# Substitutions in a minibinder against a DUF4325 domain-containing protein

The target was a DUF4325 domain-containing protein from Bacteroidales.

Target sequence: MCSINIQTLLEGKTYPQAGAELYDILVQKMDEPKIVLDMTGVSILPSMFLNMSIGKFIDNYGVDVLRSKISFHKISVSQAQRIKDYVQKYSALS

Starting minibinder sequence: MRLSRAQQKRIDFFVIARFLRGPGGGGEELEAFLELARRKSPAQLTDEEVDAPFASSPRARRAFARMSDEELDRLIAEAVRSAERYRASQ

Predicted structure:
């Protein structure tokens, strides 16, 4: 199991930079059975962050791999709904 | 270099504006986004307002995600310069 602190990842970076870095970490950790994204202290993740991280992951590995590998922890109900909606809509583009 | 929250928001605003001018965006999304920033400074936009161009356009989300590393680096560098010019003009 691998845990990534998203608030720390975002510090001092633009959202697209942080998103691209997250994507690289997810690829590096692909051998892990599960990757946990710790959302402690994070209020909202804009589409620029999600596009470069989760969207790119869906493009390269598919939504089934995303769902089996990646979970978000310490999130509000509204954040969870936003991520679910993003994944659903992004996946429908193909 | 460590960015302040205000600097981050200004840069993120100009990243979106420059992206929307390119092939992945549209003129109507760009004009709506710029109109919003006329009423508020870029640093004062809420996260929902900054997200609006992508929330309404799944095509724009995918086009953004598919930029090469080189395109993204160039976009960010130009946005940094625009944000600095904006701040200096205030």
């Amino acid at each position: 199991m691998c845990s990534i602190n998203i608030q720390t990842l975002l510090e001092g970076k633009t959202y697209p930079q942080a998103g691209a870095e997250l994507y690289d970490i997810l690829v590096q950790k692909m051998d892990e059975p599960k990757i946990v994204l710790d959302m402690t202290g994070v209020s909202i993740l804009p589409s620029m962050f999600l596009n470069m991280s989760i969207g790119k992951f869906i493009d390269n590995y598919g939504v089934d791999v995303l769902r089996s590998k990646i979970s978000f922890h310490k999130i509000s109900v509204s954040q969870a709904q936003r991520i679910k909606d993003y994944v659903q809509k992004y996946s429908a583009l193909s | 270099m460590r960015l302040s929250r205000a600097q981050q928001k200004r840069i993120d605003f100009f990243v979106i504006a420059r992206f929307l001018r390119g092939p992945g965006g549209g003129g109507e999304e760009l004009e709506a986004f710029l109109e919003l920033a006329r009423r508020k400074s870029p640093a004062q936009l809420t996260d929902e307002e900054v997200d609006a161009p992508f929330a309404s356009s799944p095509r724009a989300r995918r086009a953004f995600a598919r930029m090469s590393d080189e395109e993204l680096d160039r976009l960010i560098a130009e946005a940094v310069r625009s944000a600095e010019r904006y701040r200096a003009s205030q």

All structures and outcomes described here were predicted by computation, and none was measured in an experiment.

## 1. D51W

Binder D51, in helix 3, was changed to tryptophan. The aspartate had hydrogen-bonded to the backbone and side chain of target S47 and formed a salt bridge with target R82.

The variant ranked lower than the starting design, which remained the running best. No reliable binding pose emerged, probably because a bulky, neutral ring could replace neither the carboxylate's charge nor its ability to accept hydrogen bonds.

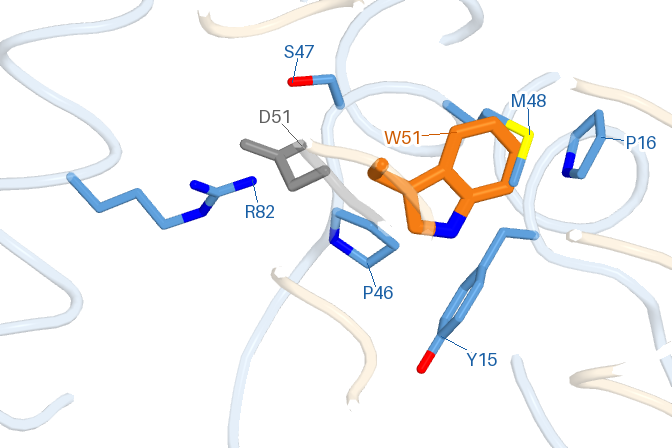
D51W laid onto the earlier pose, with the old side chain gray, the new one orange and target residues, including S47 and R82, blue. Each close-up shows one of several predicted models, with close polar atoms joined by dashes; the text counts only contacts that most of the models share.

## 2. Q8L and L72I

This variant combined Q8L in helix 1 with L72I in helix 5. Binder Q8 had hydrogen-bonded to the backbone of target K13, while binder L72 lay against target M52.

The modelled interaction got stronger, and both substitutions were carried forward. L8 rested along the target loop at G12, K13 and T14, and I72 kept the M52 contact. Elsewhere, binder D12 and D51 gained packing with target T14 and S47, respectively, while binder L3 lost touch with target G12. Leucine's broader fit may have outweighed the lost hydrogen bond, but this comparison could not separate the two substitutions.

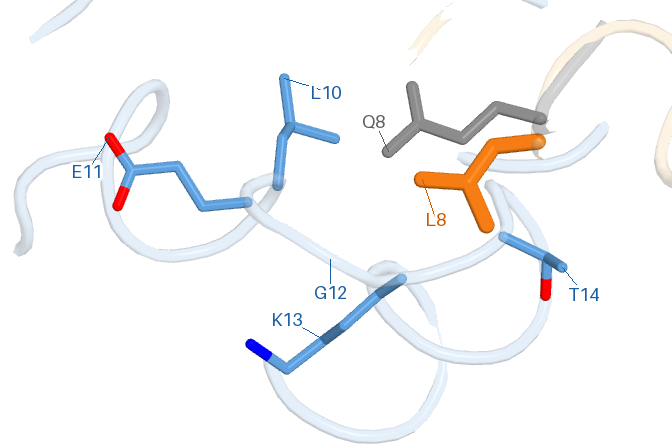
Q8L beside target G12, K13 and T14.

## 3. D12E

In helix 1, binder D12 was lengthened to glutamate. It had touched target T14, Y15 and M48 and hydrogen-bonded to the Y15 backbone.

D12E was computed to be favorable and joined the running best. Glutamate kept the same contacts, and binder I76 now met target P16. The extra methylene may have let the acid reach the backbone with less strain, though the contacts alone did not establish this.

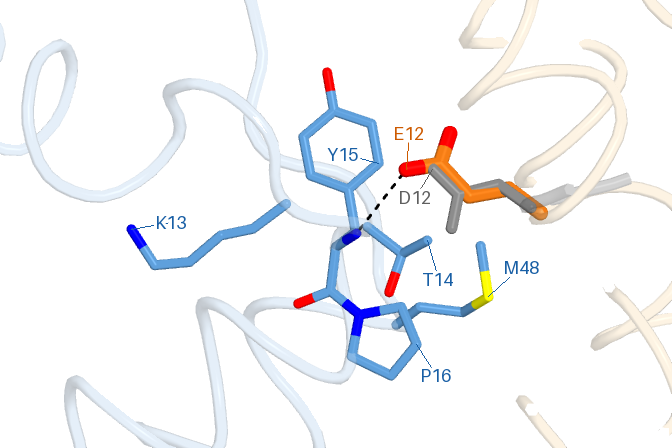
D12E with target T14, Y15 and M48.

## 4. S82E

Glutamate replaced binder S82, a helix 5 residue with no consistent target contact.

The variant ranked far lower than the running best and was dropped. It could not be placed reliably on the target. The contacts offered no explanation, although the added charge might have disturbed the binder itself.

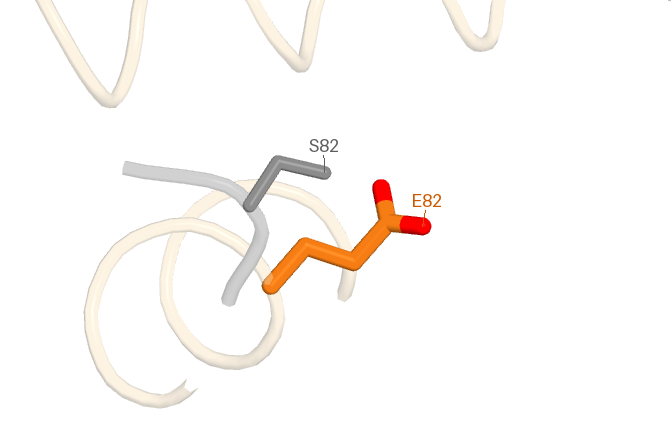
S82E, with no target residue close enough to be drawn.

## 5. R62S

Binder R62, in helix 4, was shortened to serine. In the running best, it lay against target Y90 and L93 and hydrogen-bonded to the Y90 backbone.

This was computed to be strongly unfavorable and was not kept. The binding pose became uncertain. Serine was probably too short to reach that backbone or to cover the nonpolar surface under the arginine's long stem.

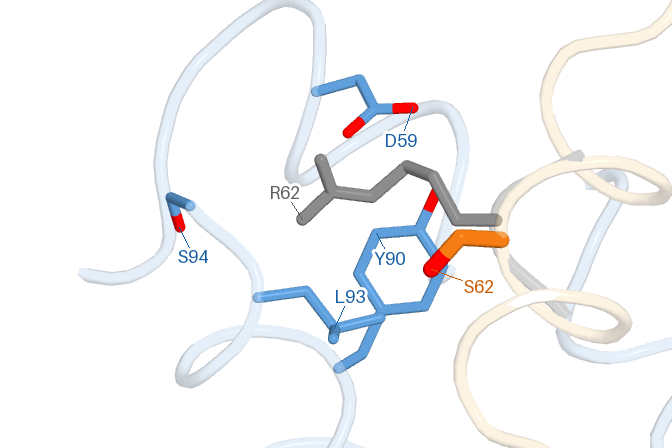
R62S laid onto the earlier pose, near target D59, Y90, L93 and S94.

## 6. E31R and R62S

Here R62S was paired with E31R in helix 2. Binder E31 had no lasting target contact, whereas binder R62 engaged target Y90 and L93.

The pair ranked far lower, leaving the running best unchanged. Again no dependable pose was found. R62S had been enough to cause this alone, and the charge reversal did not rescue it. The effect of E31R by itself remained unknown.

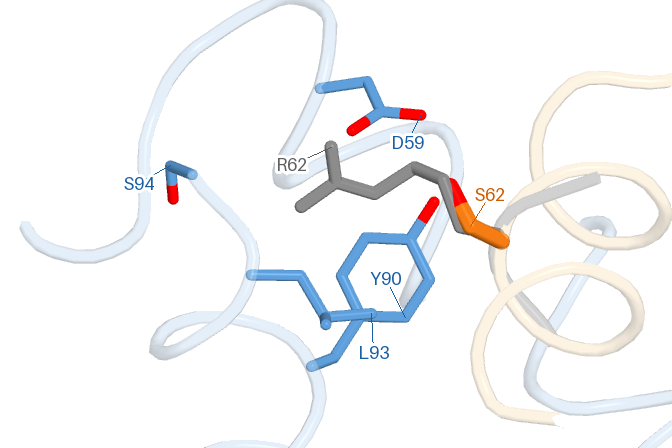
R62S from the paired variant, laid onto the earlier pose beside target Y90 and L93.

## 7. R59L and R62V

Two helix 4 arginines became hydrophobic through R59L and R62V. Binder R59 had only grazed target L93, while binder R62 contacted both L93 and Y90.

The modelled interaction got much weaker, and neither substitution was retained. The variant had no well-defined position on the target. Valine's short reach and lack of a side-chain hydrogen-bond donor were plausible causes, but R59L could also have contributed.

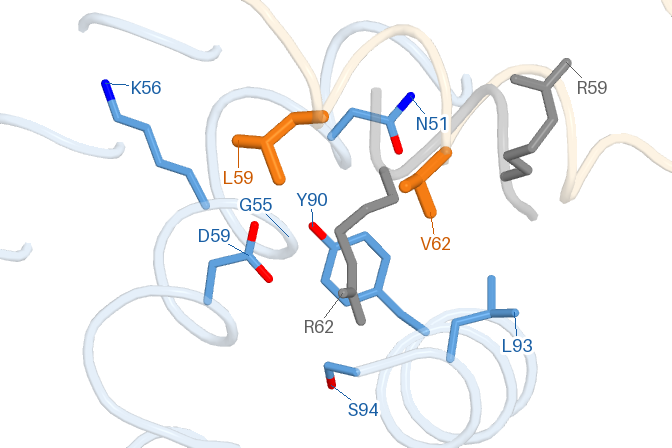
R59L and R62V with target residues including D59, Y90 and L93.

## 8. A60L

Binder A60, a helix 4 residue without a persistent target contact, was enlarged to leucine.

The variant ranked higher and became the running best, now carrying Q8L, D12E, A60L and L72I. L60 had no persistent target contact either, so direct packing did not explain the gain. Leucine may have filled space within the binder and steadied helix 4.

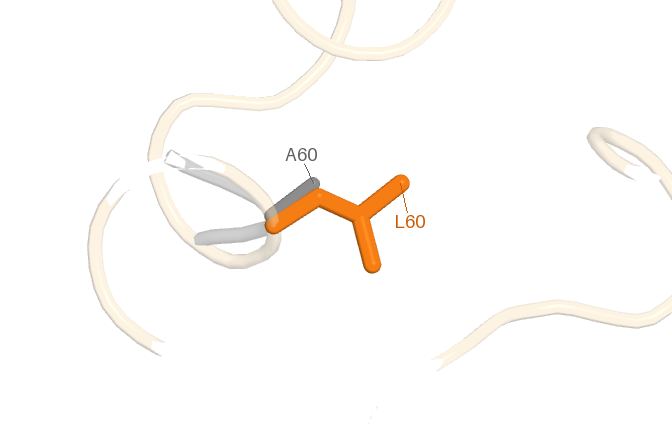
A60L, with no target residue near enough to appear.

## 9. I16R

Arginine took the place of binder I16, which had rested against target M48 from helix 1.

The substitution was computed to be highly unfavorable and was discarded. No trustworthy pose remained. Target M48 had also been covered by binder F54 and F64, and a charge would probably have been costly to bury in that hydrophobic cluster.

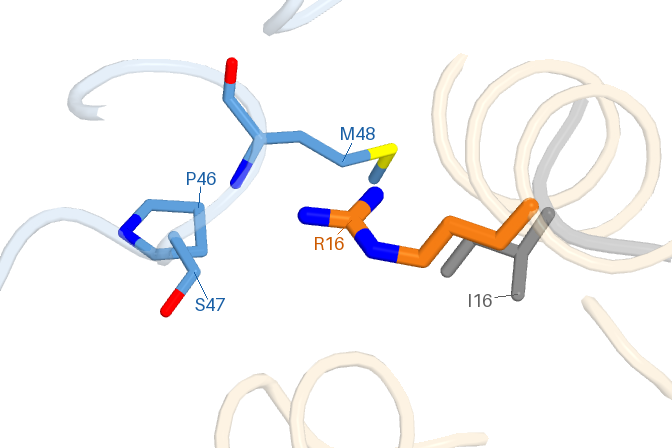
I16R laid onto the earlier pose, beside target P46, S47 and M48.

## 10. R62L

Binder R62 was changed to leucine. In the current running best, this helix 4 arginine formed a salt bridge with target D59, hydrogen-bonded to target S94 and the Y90 backbone, and leaned on Y90 and L93.

The variant ranked far lower, so arginine stayed. The model could not settle on a pose. Leucine offered nonpolar bulk without charge or side-chain hydrogen bonds, suggesting that hydrophobic packing alone was insufficient here.

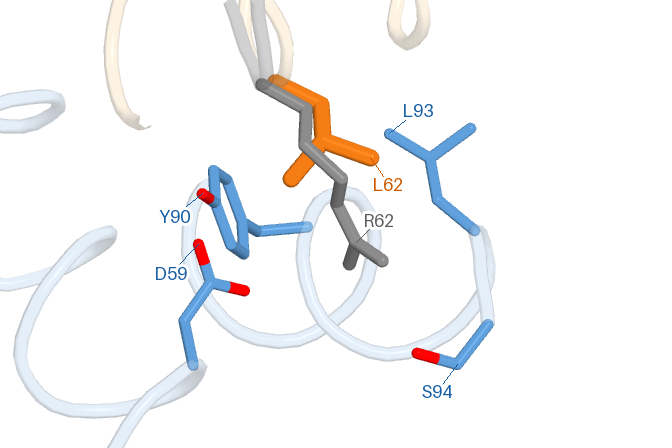
R62L laid onto the earlier pose, with target D59, Y90, L93 and S94.

## 11. A65D

Aspartate replaced binder A65 in helix 4, where the small alanine had sat against target N51 and Y90.

The modelled interaction got weaker, and the substitution was left behind. The binder adopted a different pose, with D65 touching and hydrogen-bonding to target S78. The original site probably accommodated a larger, charged group poorly, and the new hydrogen bond apparently did not compensate for the rearrangement.

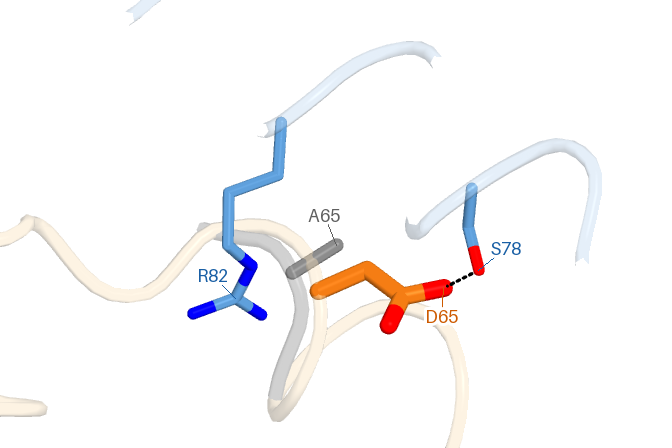
A65D near target S78 and R82, with the old binder laid onto the new pose.

## 12. F54L and F64L

Binder F54 in helix 3 and F64 in helix 4 both became leucine. F54 had covered target S47 and M48, and F64 had contacted target P16, M48, N51 and M52.

Together the substitutions were computed to be very unfavorable, and both phenylalanines stayed. The variant lacked a credible pose. Leucines may have been too small to fill the space around M48 as the flat rings had, although the loss could not be assigned to either position.

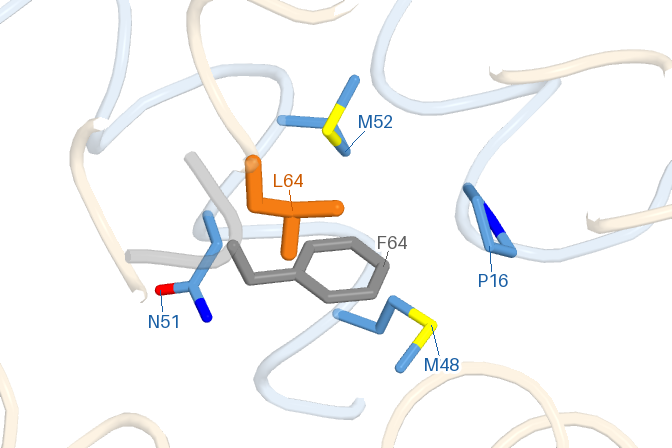
F64L among target P16, M48, N51 and M52.

## 13. L8Q

Binder L8 in helix 1 was returned to the original glutamine. The leucine had lain along target G12, K13 and T14.

This variant ranked far lower, and L8 was retained. The pose shifted, leaving Q8 against target Y15. Binder V15 gained contact with target M48, but binder E12 lost its contact with target T14 and its bond to the Y15 backbone. Binder D51 also lost its bond to the target S47 backbone. This isolated reversal supported leucine at position 8, perhaps because it kept those polar interactions aligned.

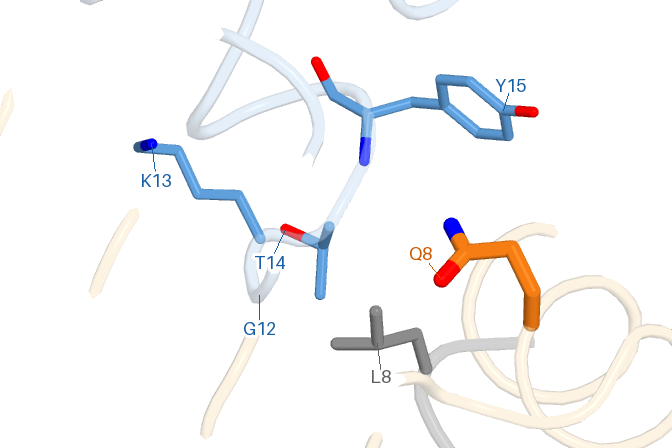
L8Q beside target G12, K13, T14 and Y15.

## 14. I11R

Binder I11, which touched target T14 from helix 1, was changed to arginine.

The modelled interaction became far weaker, so the running best kept isoleucine. No clear binding arrangement was predicted. A compact hydrophobic side chain likely suited T14 better than a long cation, which might also have been repelled by nearby target K13.

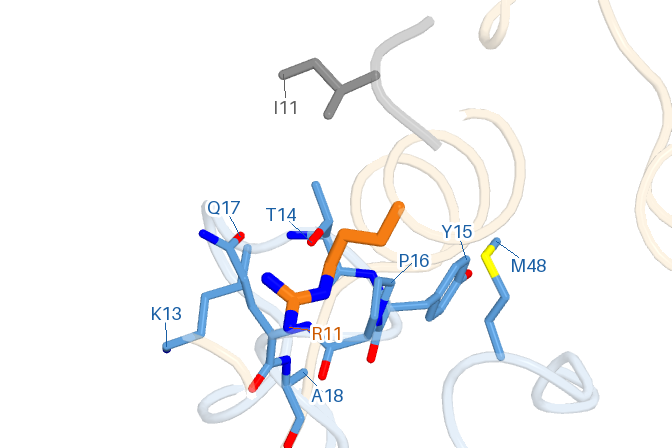
I11R laid onto the earlier pose, near target K13, T14 and Y15.

## 15. I72L

Binder I72 in helix 5 was returned to the original leucine. The isoleucine had contacted target P16 and M52.

The variant ranked higher and became the running best. L72 touched the same residues, while binder R5 gained a hydrogen bond to the target K13 backbone and binder I76 lost contact with target P16. Leucine's shape or greater helix preference may have helped. Together with L8Q, this suggested that Q8L had driven the gain in variant 2.

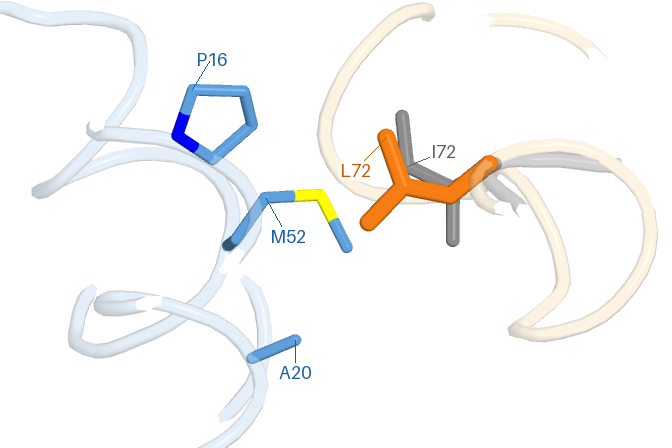
I72L with target P16, A20 and M52.

## 16. R62S

R62S was applied to helix 4 of the updated running best. Binder R62 now paired with target D59, lay against target Y90, L93 and S94, and hydrogen-bonded to S94 and the L93 backbone.

Serine was again computed to be strongly unfavorable and was not adopted. This time a pose was obtained, with S62 only brushing Y90 and L93. Binder D47 gained a hydrogen bond to target Y15, but binder D51 lost its salt bridge to target R82, binder R61 its contact with target Y90, and binder M67 its backbone hydrogen bond to target K56. The arginine thus appeared to support contacts well beyond its own.

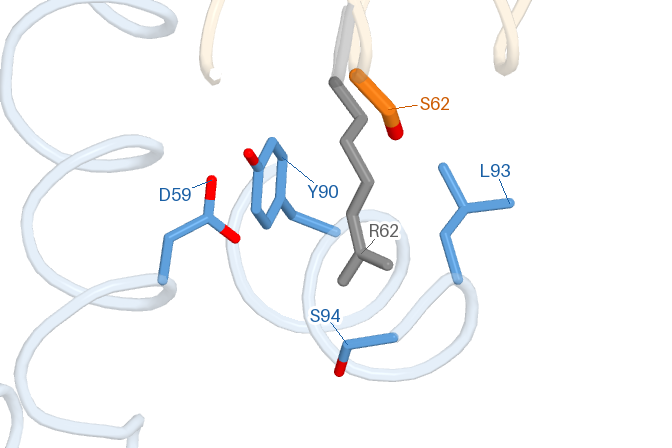
R62S with target D59, Y90, L93 and S94.

## 17. V50L

Leucine replaced binder V50, a helix 3 residue in only marginal contact with target M48.

The variant ranked far lower and was set aside. Its placement on the target was unreliable. So slight a contact did not explain the loss, though the longer side chain may have crowded its neighbors.

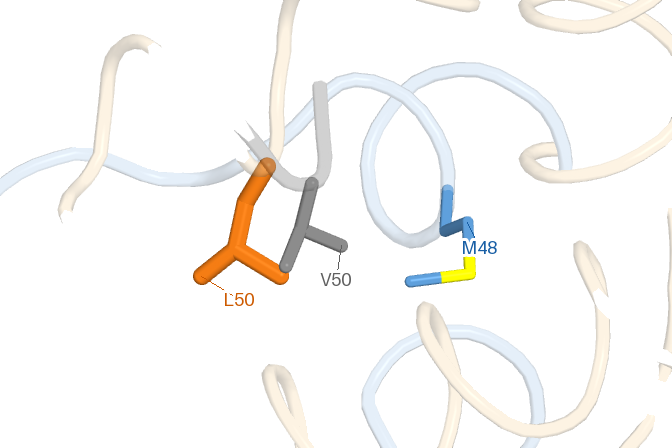
V50L laid onto the earlier pose, next to target M48.

## The final design

Variant 15 was the overall best and ranked far higher than the starting design, with a confidently predicted interface. It carried Q8L, D12E and A60L, with position 72 back at leucine.

Final sequence: MRLSRAQLKRIEFFVIARFLRGPGGGGEELEAFLELARRKSPAQLTDEEVDAPFASSPRLRRAFARMSDEELDRLIAEAVRSAERYRASQ

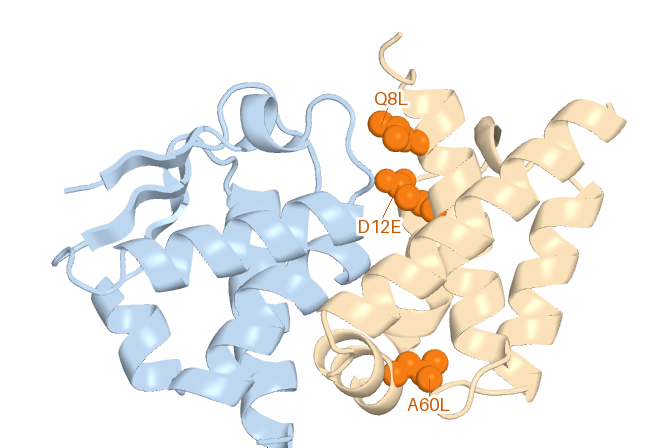
The final complex, with the target pale blue, the binder pale orange and the substituted side chains of Q8L, D12E and A60L as orange spheres.

## What the predictions favored

Along target G12 to Y15, the predictions favored hydrophobic binder residues L8 and I11, with glutamate over aspartate at position 12. Around target P16, M48 and M52, they favored a nonpolar cover from binder I16, F54, F64 and L72, with leucine preferred to isoleucine at 72. The two aromatic rings were only assessed together.

The favored polar anchors were binder D51, facing target S47 and R82, and binder R62, whose length, charge and hydrogen bonds suited target D59 and the stretch from Y90 to S94. A small alanine suited binder position 65, and leucine was preferred at 60 despite having no steady target contact.

The predictions argued against arginine at binder positions 11 and 16, aspartate at 65, glutamine at 8, tryptophan at 51, shorter neutral residues at 62, and shrinking both phenylalanines at once. V50L and S82E were also strongly disfavored, so little or no target contact did not make a position safe to change.